Mutating a nanobody against a putative helix-turn-helix regulatory protein

The starting design was a nanobody modelled against a putative helix-turn-helix regulatory protein from Gammaproteobacteria, which it met with all three CDR loops and part of its framework. Everything said here about structure and binding comes from computational prediction rather than measurement.

Target sequence, possibly one domain of the protein: MSLNSQDWHRADIRVALEKRGTNLRTLSVKAGLAADTLRNALIRPWPKGEKIIAQAIGVEPAVIWPSRYSKQ

Starting nanobody: QVQLVETGGGLVQAGGSLRLSCVASGGVSSIISIGWFRQAPGKERDFVAGIIMENDNTYYQDSVKGRFTISRDNAKNTVYLQMNSLKPEDTAVYYCKAYLRAPGLPGTVVSVWGRGTLVTVSS

In silico complex, binder last:
């Protein structure tokens, strides 16, 4: 019934952004960050970057990165 | 414009069940995902469960897995949260939130919140 708590693969994140007509570089620049900076959210926990990516895709960050948001 | 209305909250004894409804109206075909959140007094609004419209994939906070189930009825534009085995710590105002494509702005996603429904679980 419920899906496991696996984080999305980075390829799936990039595909989801492409389906919205955007990408990590474009989102970085739009957010006033250096180009490509949002790649860091794929590598390590970074709440601000995660929120930007998730908003662009149209889901909560906890949907993309369950392992980063499953606190007790 | 998309509007969300939550119903189904109330007072229930621990171990009981409630089903919340989030009724969407307006441009509902633009909705990408809907999630349930809760806010206990003095705490931040926390994610509880979510569903993606494209594929019906569902996601849950660890503390509610196995007890809560999110589902939807497209004919009624309604997303449900079935809450079983309720505990006093589930007491909160429950909100639904939708992400949606902004009309006429390709690549732009916005979000809207419902007004909330109170769930009180007594011991």
């Amino acid at each position: 019934m419920s899906l496991n708590s696996q984080d999305w693969h980075r390829a799936d994140i990039r595909v989801a952004l492409e389906k919205r007509g955007t990408n990590l570089r474009t989102l970085s620049v739009k957010a006033g960050l250096a180009a490509d900076t949002l790649r860091n959210a794929l590598i390590r926990p970074w709440p601000k970057g995660e929120k930007i990516i998730a908003q662009a895709i149209g889901v909560e960050p906890a949907v993309i990165w369950p392992s980063r948001y499953s606190k007790q | 414009q998309v509007q969300l209305v939550e119903t189904g909250g109330g007072l229930v004894q621990a171990g009981g069940s409630l089903r919340l409804s989030c009724v969407a109206s307006g441009g509902v075909s633009s909705i990408i995902s809907i999630g349930w959140f809760r806010q206990a007094p003095g705490k931040e609004r926390d994610f509880v469960a979510g569903i993606i419209m494209e594929n019906d994939n569902t996601y849950y906070q660890d503390s509610v897995k196995g007890r809560f189930t999110i589902s939807r009825d497209n004919a009624k534009n309604t997303v449900y949260l079935q809450m079983n085995s309720l505990k006093p710590e589930d007491t909160a105002v429950y909100y639904c939130k939708a992400y949606l494509r902004a009309p006429g702005l390709p690549g732009t996603v916005v979000s809207v919140w419902g007004r909330g429904t109170l769930v009180t679980v007594s011991s």

Residues are numbered sequentially along each chain, without an antibody numbering scheme. The nanobody sat over the target's G58–V59–E60 loop and the helices beside it. From CDR3, Y99 lay across target Q55, G58, V59 and E60 and hydrogen-bonded to E60, while K97 formed a salt bridge with the same glutamate. The backbone of V109 hydrogen-bonded to target Q55, and R101 stood near target R20.

In CDR1, I32 packed against target R20 and G58, and S33 hydrogen-bonded to the G58 backbone. In CDR2, I52 rested on target V59, E54 paired with target K19, and Y59 hydrogen-bonded to target W8 and leaned on V63. Framework residues F37 and F47 flanked target E60. All mutations were made in the nanobody, and each mutant was compared with the baseline, the best design up to that point.

1. The first mutant combined N57→Y in CDR2 with Y99→L in CDR3. Predicted binding was greatly reduced, and no reliable bound arrangement emerged. N57 had made no lasting contact, whereas Y99 had covered the central target loop. Leucine lacks both the broad ring and the hydroxyl for bonding to target E60, a plausible cause, although the two mutations were not separated.

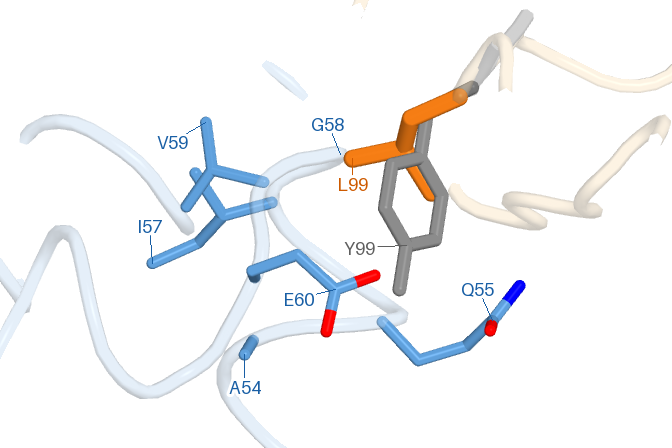
Y99→L laid onto the earlier pose beside target Q55, G58, V59 and E60, with the old side chain gray, the new one orange and target residues blue. These views use one predicted model apiece and draw its polar contacts as dashes; the text goes by what most predictions agree on, which may be fewer bonds.

2. T58→I in CDR2 and L105→S in CDR3 together had a positive predicted effect. T58 had grazed target S2 and L3, and the more hydrophobic isoleucine grazed N4 instead. Position 105 had no stable contact before or after. The neighbouring nanobody Y59 gained packing against target P66, which may have helped, but neither mutation could be credited individually. Both entered the baseline.

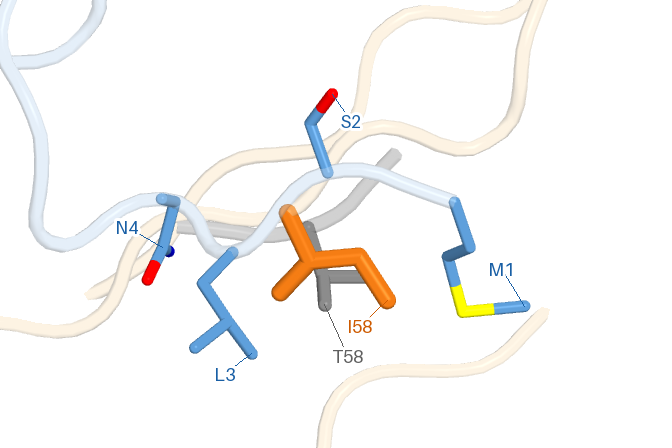
T58→I beside target M1, S2, L3 and N4.

3. With P106→G in CDR3, predicted binding was sharply reduced. Neither residue held a steady contact with the target, yet the nanobody shifted and its F47 lost packing against target V63. Proline restricts the backbone and glycine frees it, so a looser CDR3 may have been responsible.

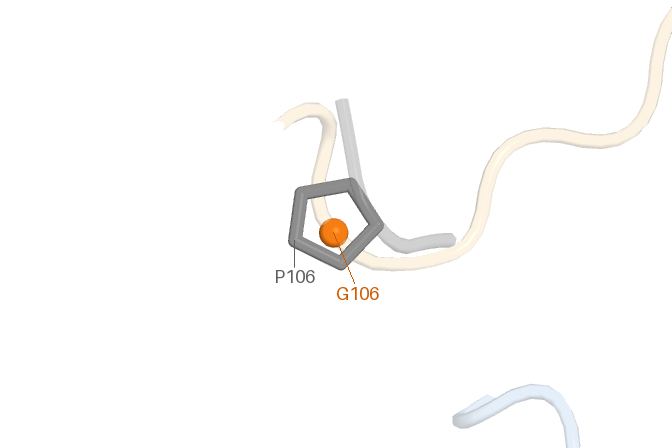
P106→G, with no target residue near enough to be drawn.

4. E54→R reversed a charge in CDR2, and the predicted effect was strongly negative. The glutamate had formed a salt bridge with target K19, and the mutant could not be placed with confidence. Arginine would face that lysine with a like charge, probably turning attraction into repulsion.

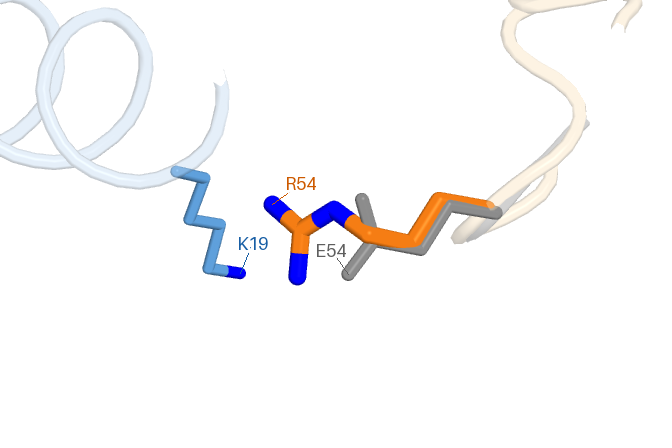
E54→R laid onto the earlier pose beside target K19.

5. Pairing N57→Y with I58→Q in CDR2 left predicted binding much reduced, with no dependable pose. In the baseline, N57 had brushed target S2 and N4, and I58 had brushed N4. Such light contacts did not explain so large a loss. Both mutants carrying Y57 had now fared badly, which cast suspicion on the bulky ring, but each also carried another mutation.

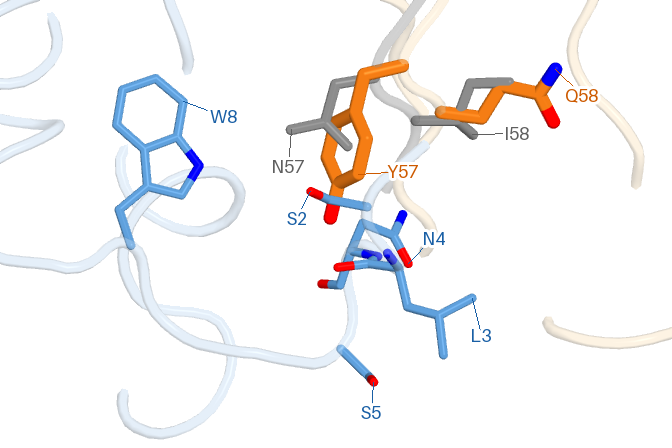
N57→Y and I58→Q laid onto the earlier pose near target S2, L3, N4, S5 and W8.

6. For S33→Y in CDR1, the predicted effect was markedly negative. Serine had hydrogen-bonded to the backbone of target G58. The tyrosine instead packed against target V15, with the nanobody bound in a different way. The ring was probably too large for the space serine had occupied.

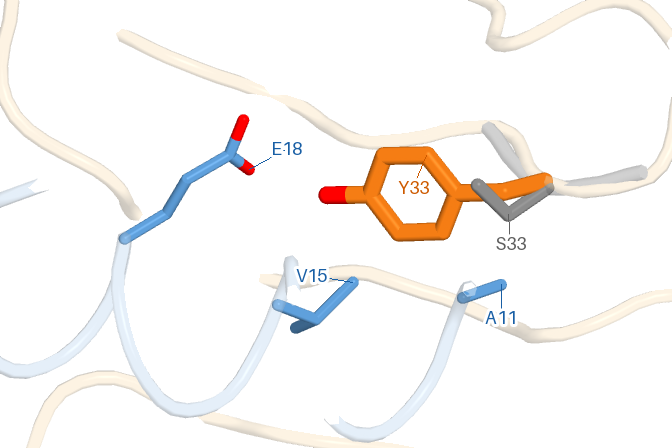
S33→Y with the old binder laid onto the new pose, near target A11, V15 and E18.

7. S33→R also greatly reduced predicted binding, this time leaving no credible pose. Arginine can donate hydrogen bonds, but from the end of a long side chain. It was presumably unable to reproduce serine's close approach to the backbone of target G58.

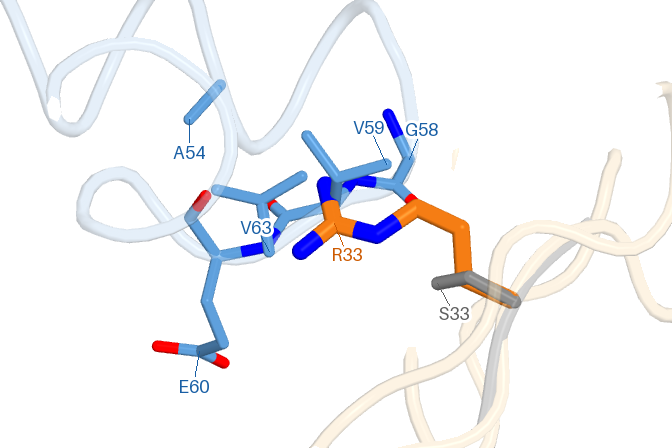
S33→R laid onto the earlier pose near target A54, G58, V59, E60 and V63.

8. The mutant with I32→M in CDR1 and Y59→L in CDR2 showed heavily reduced predicted binding. Methionine kept isoleucine's contacts with target R20 and G58. Leucine kept tyrosine's packing on target A62, V63 and P66 but no longer reached N4, while nanobody V109 gained packing on target Q55. Losing the aromatic ring's reach may have mattered, though the modest contact changes hardly accounted for the drop, and methionine could have contributed.

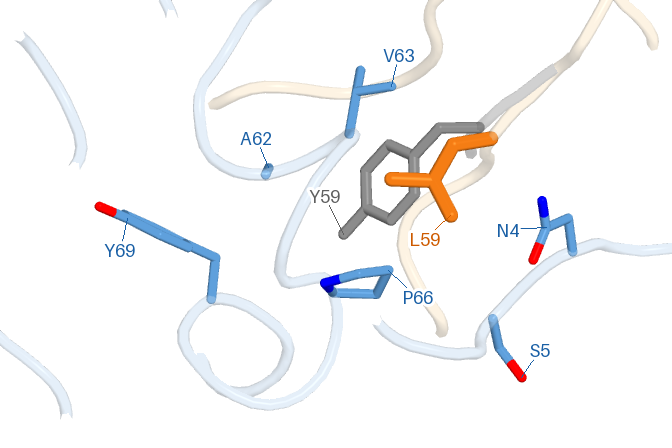
Y59→L among target N4, S5, A62, V63, P66 and Y69.

9. Y59→F in CDR2 and Y99→R in CDR3 had a strongly negative predicted effect, and the placement of the nanobody became uncertain. Phenylalanine removed only the hydroxyl from the side chain lying on target N4, A62, V63 and P66. Arginine was the more drastic change: it might pair with target E60, but could hardly copy the ring's fit over Q55, G58 and V59. Their separate effects remained unknown.

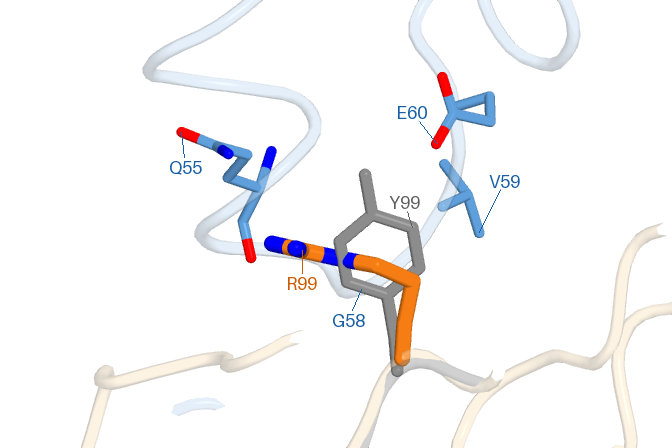
Y99→R laid onto the earlier pose beside target Q55, G58, V59 and E60.

10. Under S33→L in CDR1, predicted binding was again far reduced, without a trustworthy pose. Leucine adds branched bulk and has no hydroxyl to offer the backbone of target G58. Aromatic, charged and aliphatic replacements had all done poorly, suggesting that this site needed a small hydrogen-bonding side chain.

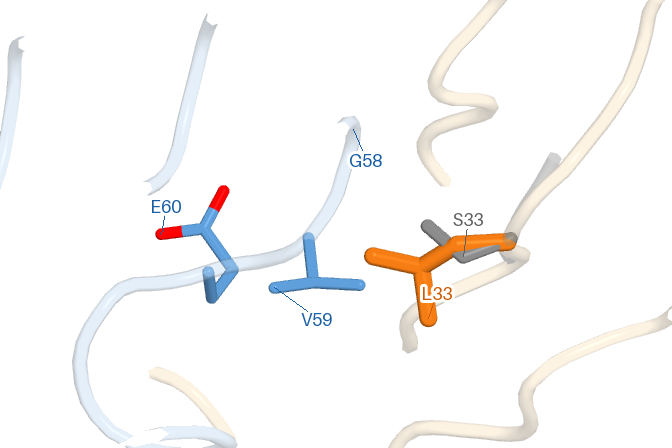
S33→L laid onto the earlier pose beside target G58, V59 and E60.

11. Two CDR3 mutations, Y99→G and G107→S, reduced predicted binding severely, and no convincing complex was found. G107 had only skimmed target R20, although serine could have constrained the loop there. Glycine at 99 removed the whole side chain that had covered the target loop and bonded to E60. This seemed the likelier cause, in line with the other Y99 mutants, though none changed that position alone.

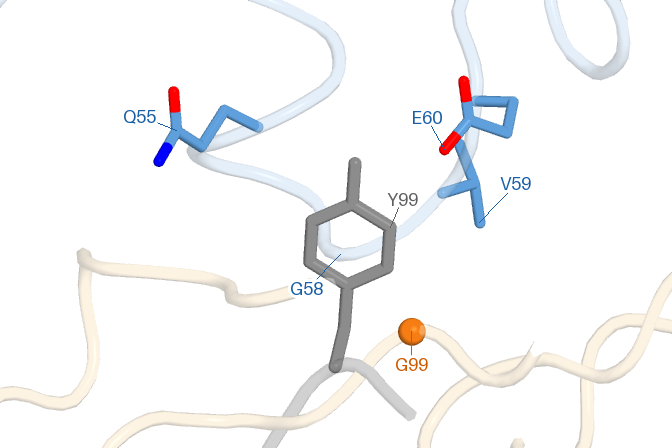
Y99→G beside target Q55, G58, V59 and E60.

12. I34→V shortened a CDR1 side chain by one carbon, and predicted binding was improved. Neither residue made a persistent target contact, so the contacts offered no explanation. A change in the nanobody's own packing may have settled the adjacent I32 and S33. V34 joined the baseline.

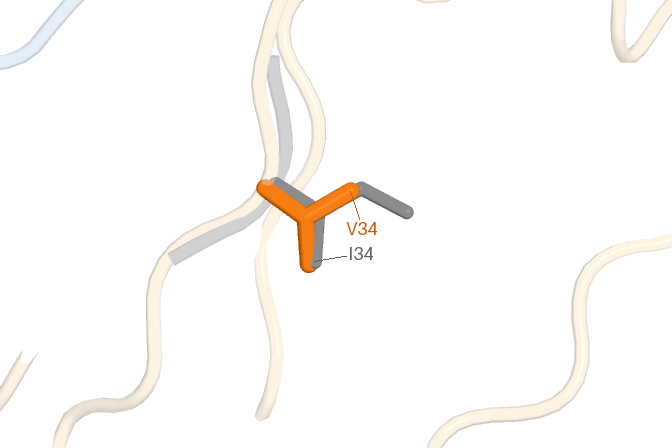
I34→V, with no target residue close enough to appear.

13. The predicted effect of D56→G in CDR2 was negative, though less so than in the earlier losses. Position 56 had no regular contact with the target in either form, but the salt bridge between nanobody E54 and target K19 disappeared. The aspartate may have helped shape the loop that presented E54.

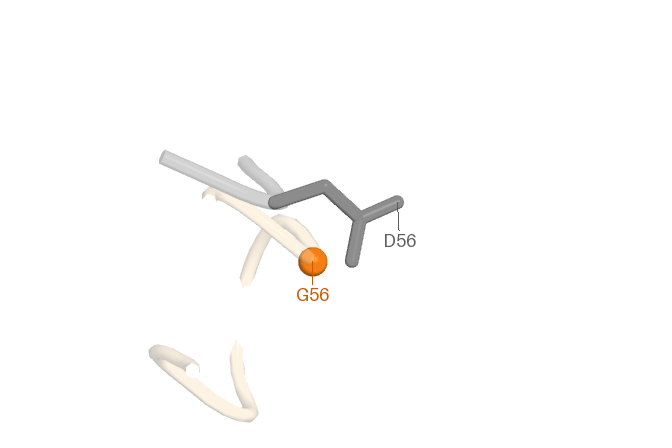
D56→G, with no target residue within drawing range.

14. I32→D and S33→E placed two acids in CDR1, and predicted binding was drastically reduced, with no well-defined pose. Aspartate might have paired with target R20, but it gave up isoleucine's nonpolar packing on R20 and G58. Glutamate replaced the serine bonded to G58 with a longer, negative side chain near target E60. Either change could have been harmful.

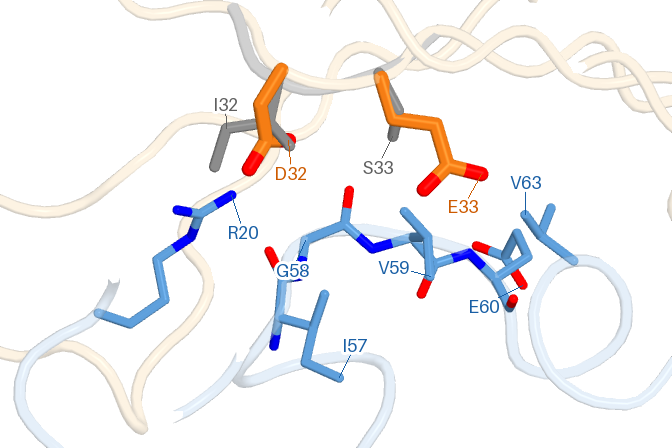
I32→D and S33→E laid onto the earlier pose near target R20, I57, G58, V59, E60 and V63.

15. K97→T with P106→Q, both in CDR3, gave a large negative predicted effect, and the nanobody adopted another pose. K97 had formed a salt bridge with target E60, whereas the short, neutral threonine found no steady partner. P106 had lightly touched target R20, and glutamine just reached Q6. Losing the charge pair was a reasonable explanation, but replacing this proline alone had already proved costly.

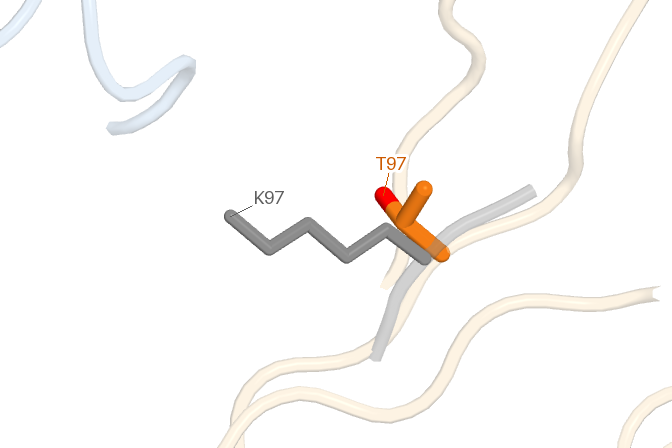
K97→T with the old binder laid onto the new pose and no target residue near enough to show.

16. R101→P in CDR3 improved predicted binding. The arginine had held a positive charge close to target R20, while proline merely brushed that residue. Relief of repulsion was the likely benefit, perhaps helped by a stiffer loop. P101 was carried forward.

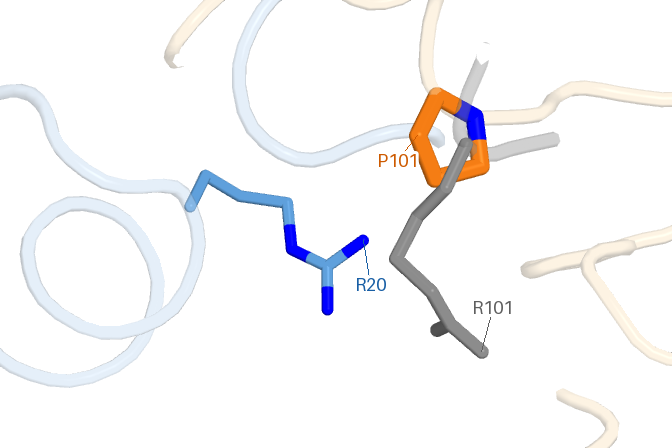
R101→P beside target R20.

The last mutant was the best overall. It carried I34→V, T58→I, R101→P and L105→S, and its predicted binding was greatly improved over the start, with a confidently modelled interface.

Final nanobody: QVQLVETGGGLVQAGGSLRLSCVASGGVSSIISVGWFRQAPGKERDFVAGIIMENDNIYYQDSVKGRFTISRDNAKNTVYLQMNSLKPEDTAVYYCKAYLPAPGSPGTVVSVWGRGTLVTVSS

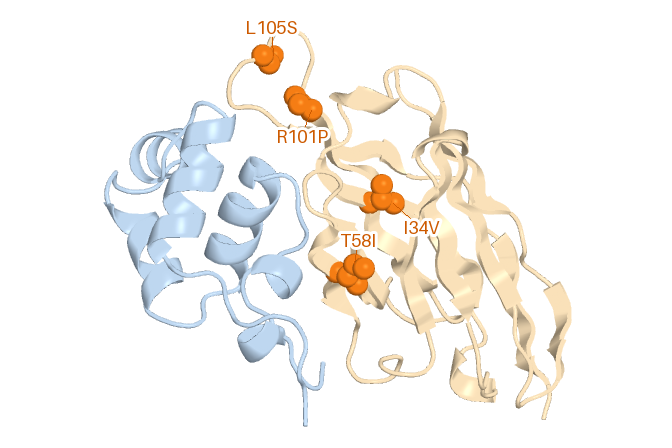
The whole final complex, with the target pale blue, the binder pale orange and side chains that differ from the start as orange spheres.

The predictions favored keeping the central contacts and adjusting the residues around them. At the target's G58–V59–E60 loop, the favored nanobody offered a small hydroxyl side chain at 33 for the G58 backbone, a positive lysine at 97 for E60, and a tyrosine at 99 that both packed and hydrogen-bonded. The evidence was most direct for S33, since K97 and Y99 were changed only alongside other residues.

Around that loop, the modelled interface relied on hydrophobic and aromatic side chains: nanobody I32 on target R20 and G58, F37 and F47 beside E60, I52 on W8, V59 and V63, and Y59 on N4, A62, V63 and P66. At the edges, nanobody D62 hydrogen-bonded to target S70, and the backbones of Y60, G107 and V109 bonded to target N4, R20 and Q55, respectively.

The predictions disfavored bulk at nanobody position 33 and positive charge facing target K19 or R20. They favored an acid at 54, although its salt bridge was not among the final design's contacts. They also argued against glycine in place of D56 or P106, residues that seemed to support the interface while scarcely touching the target.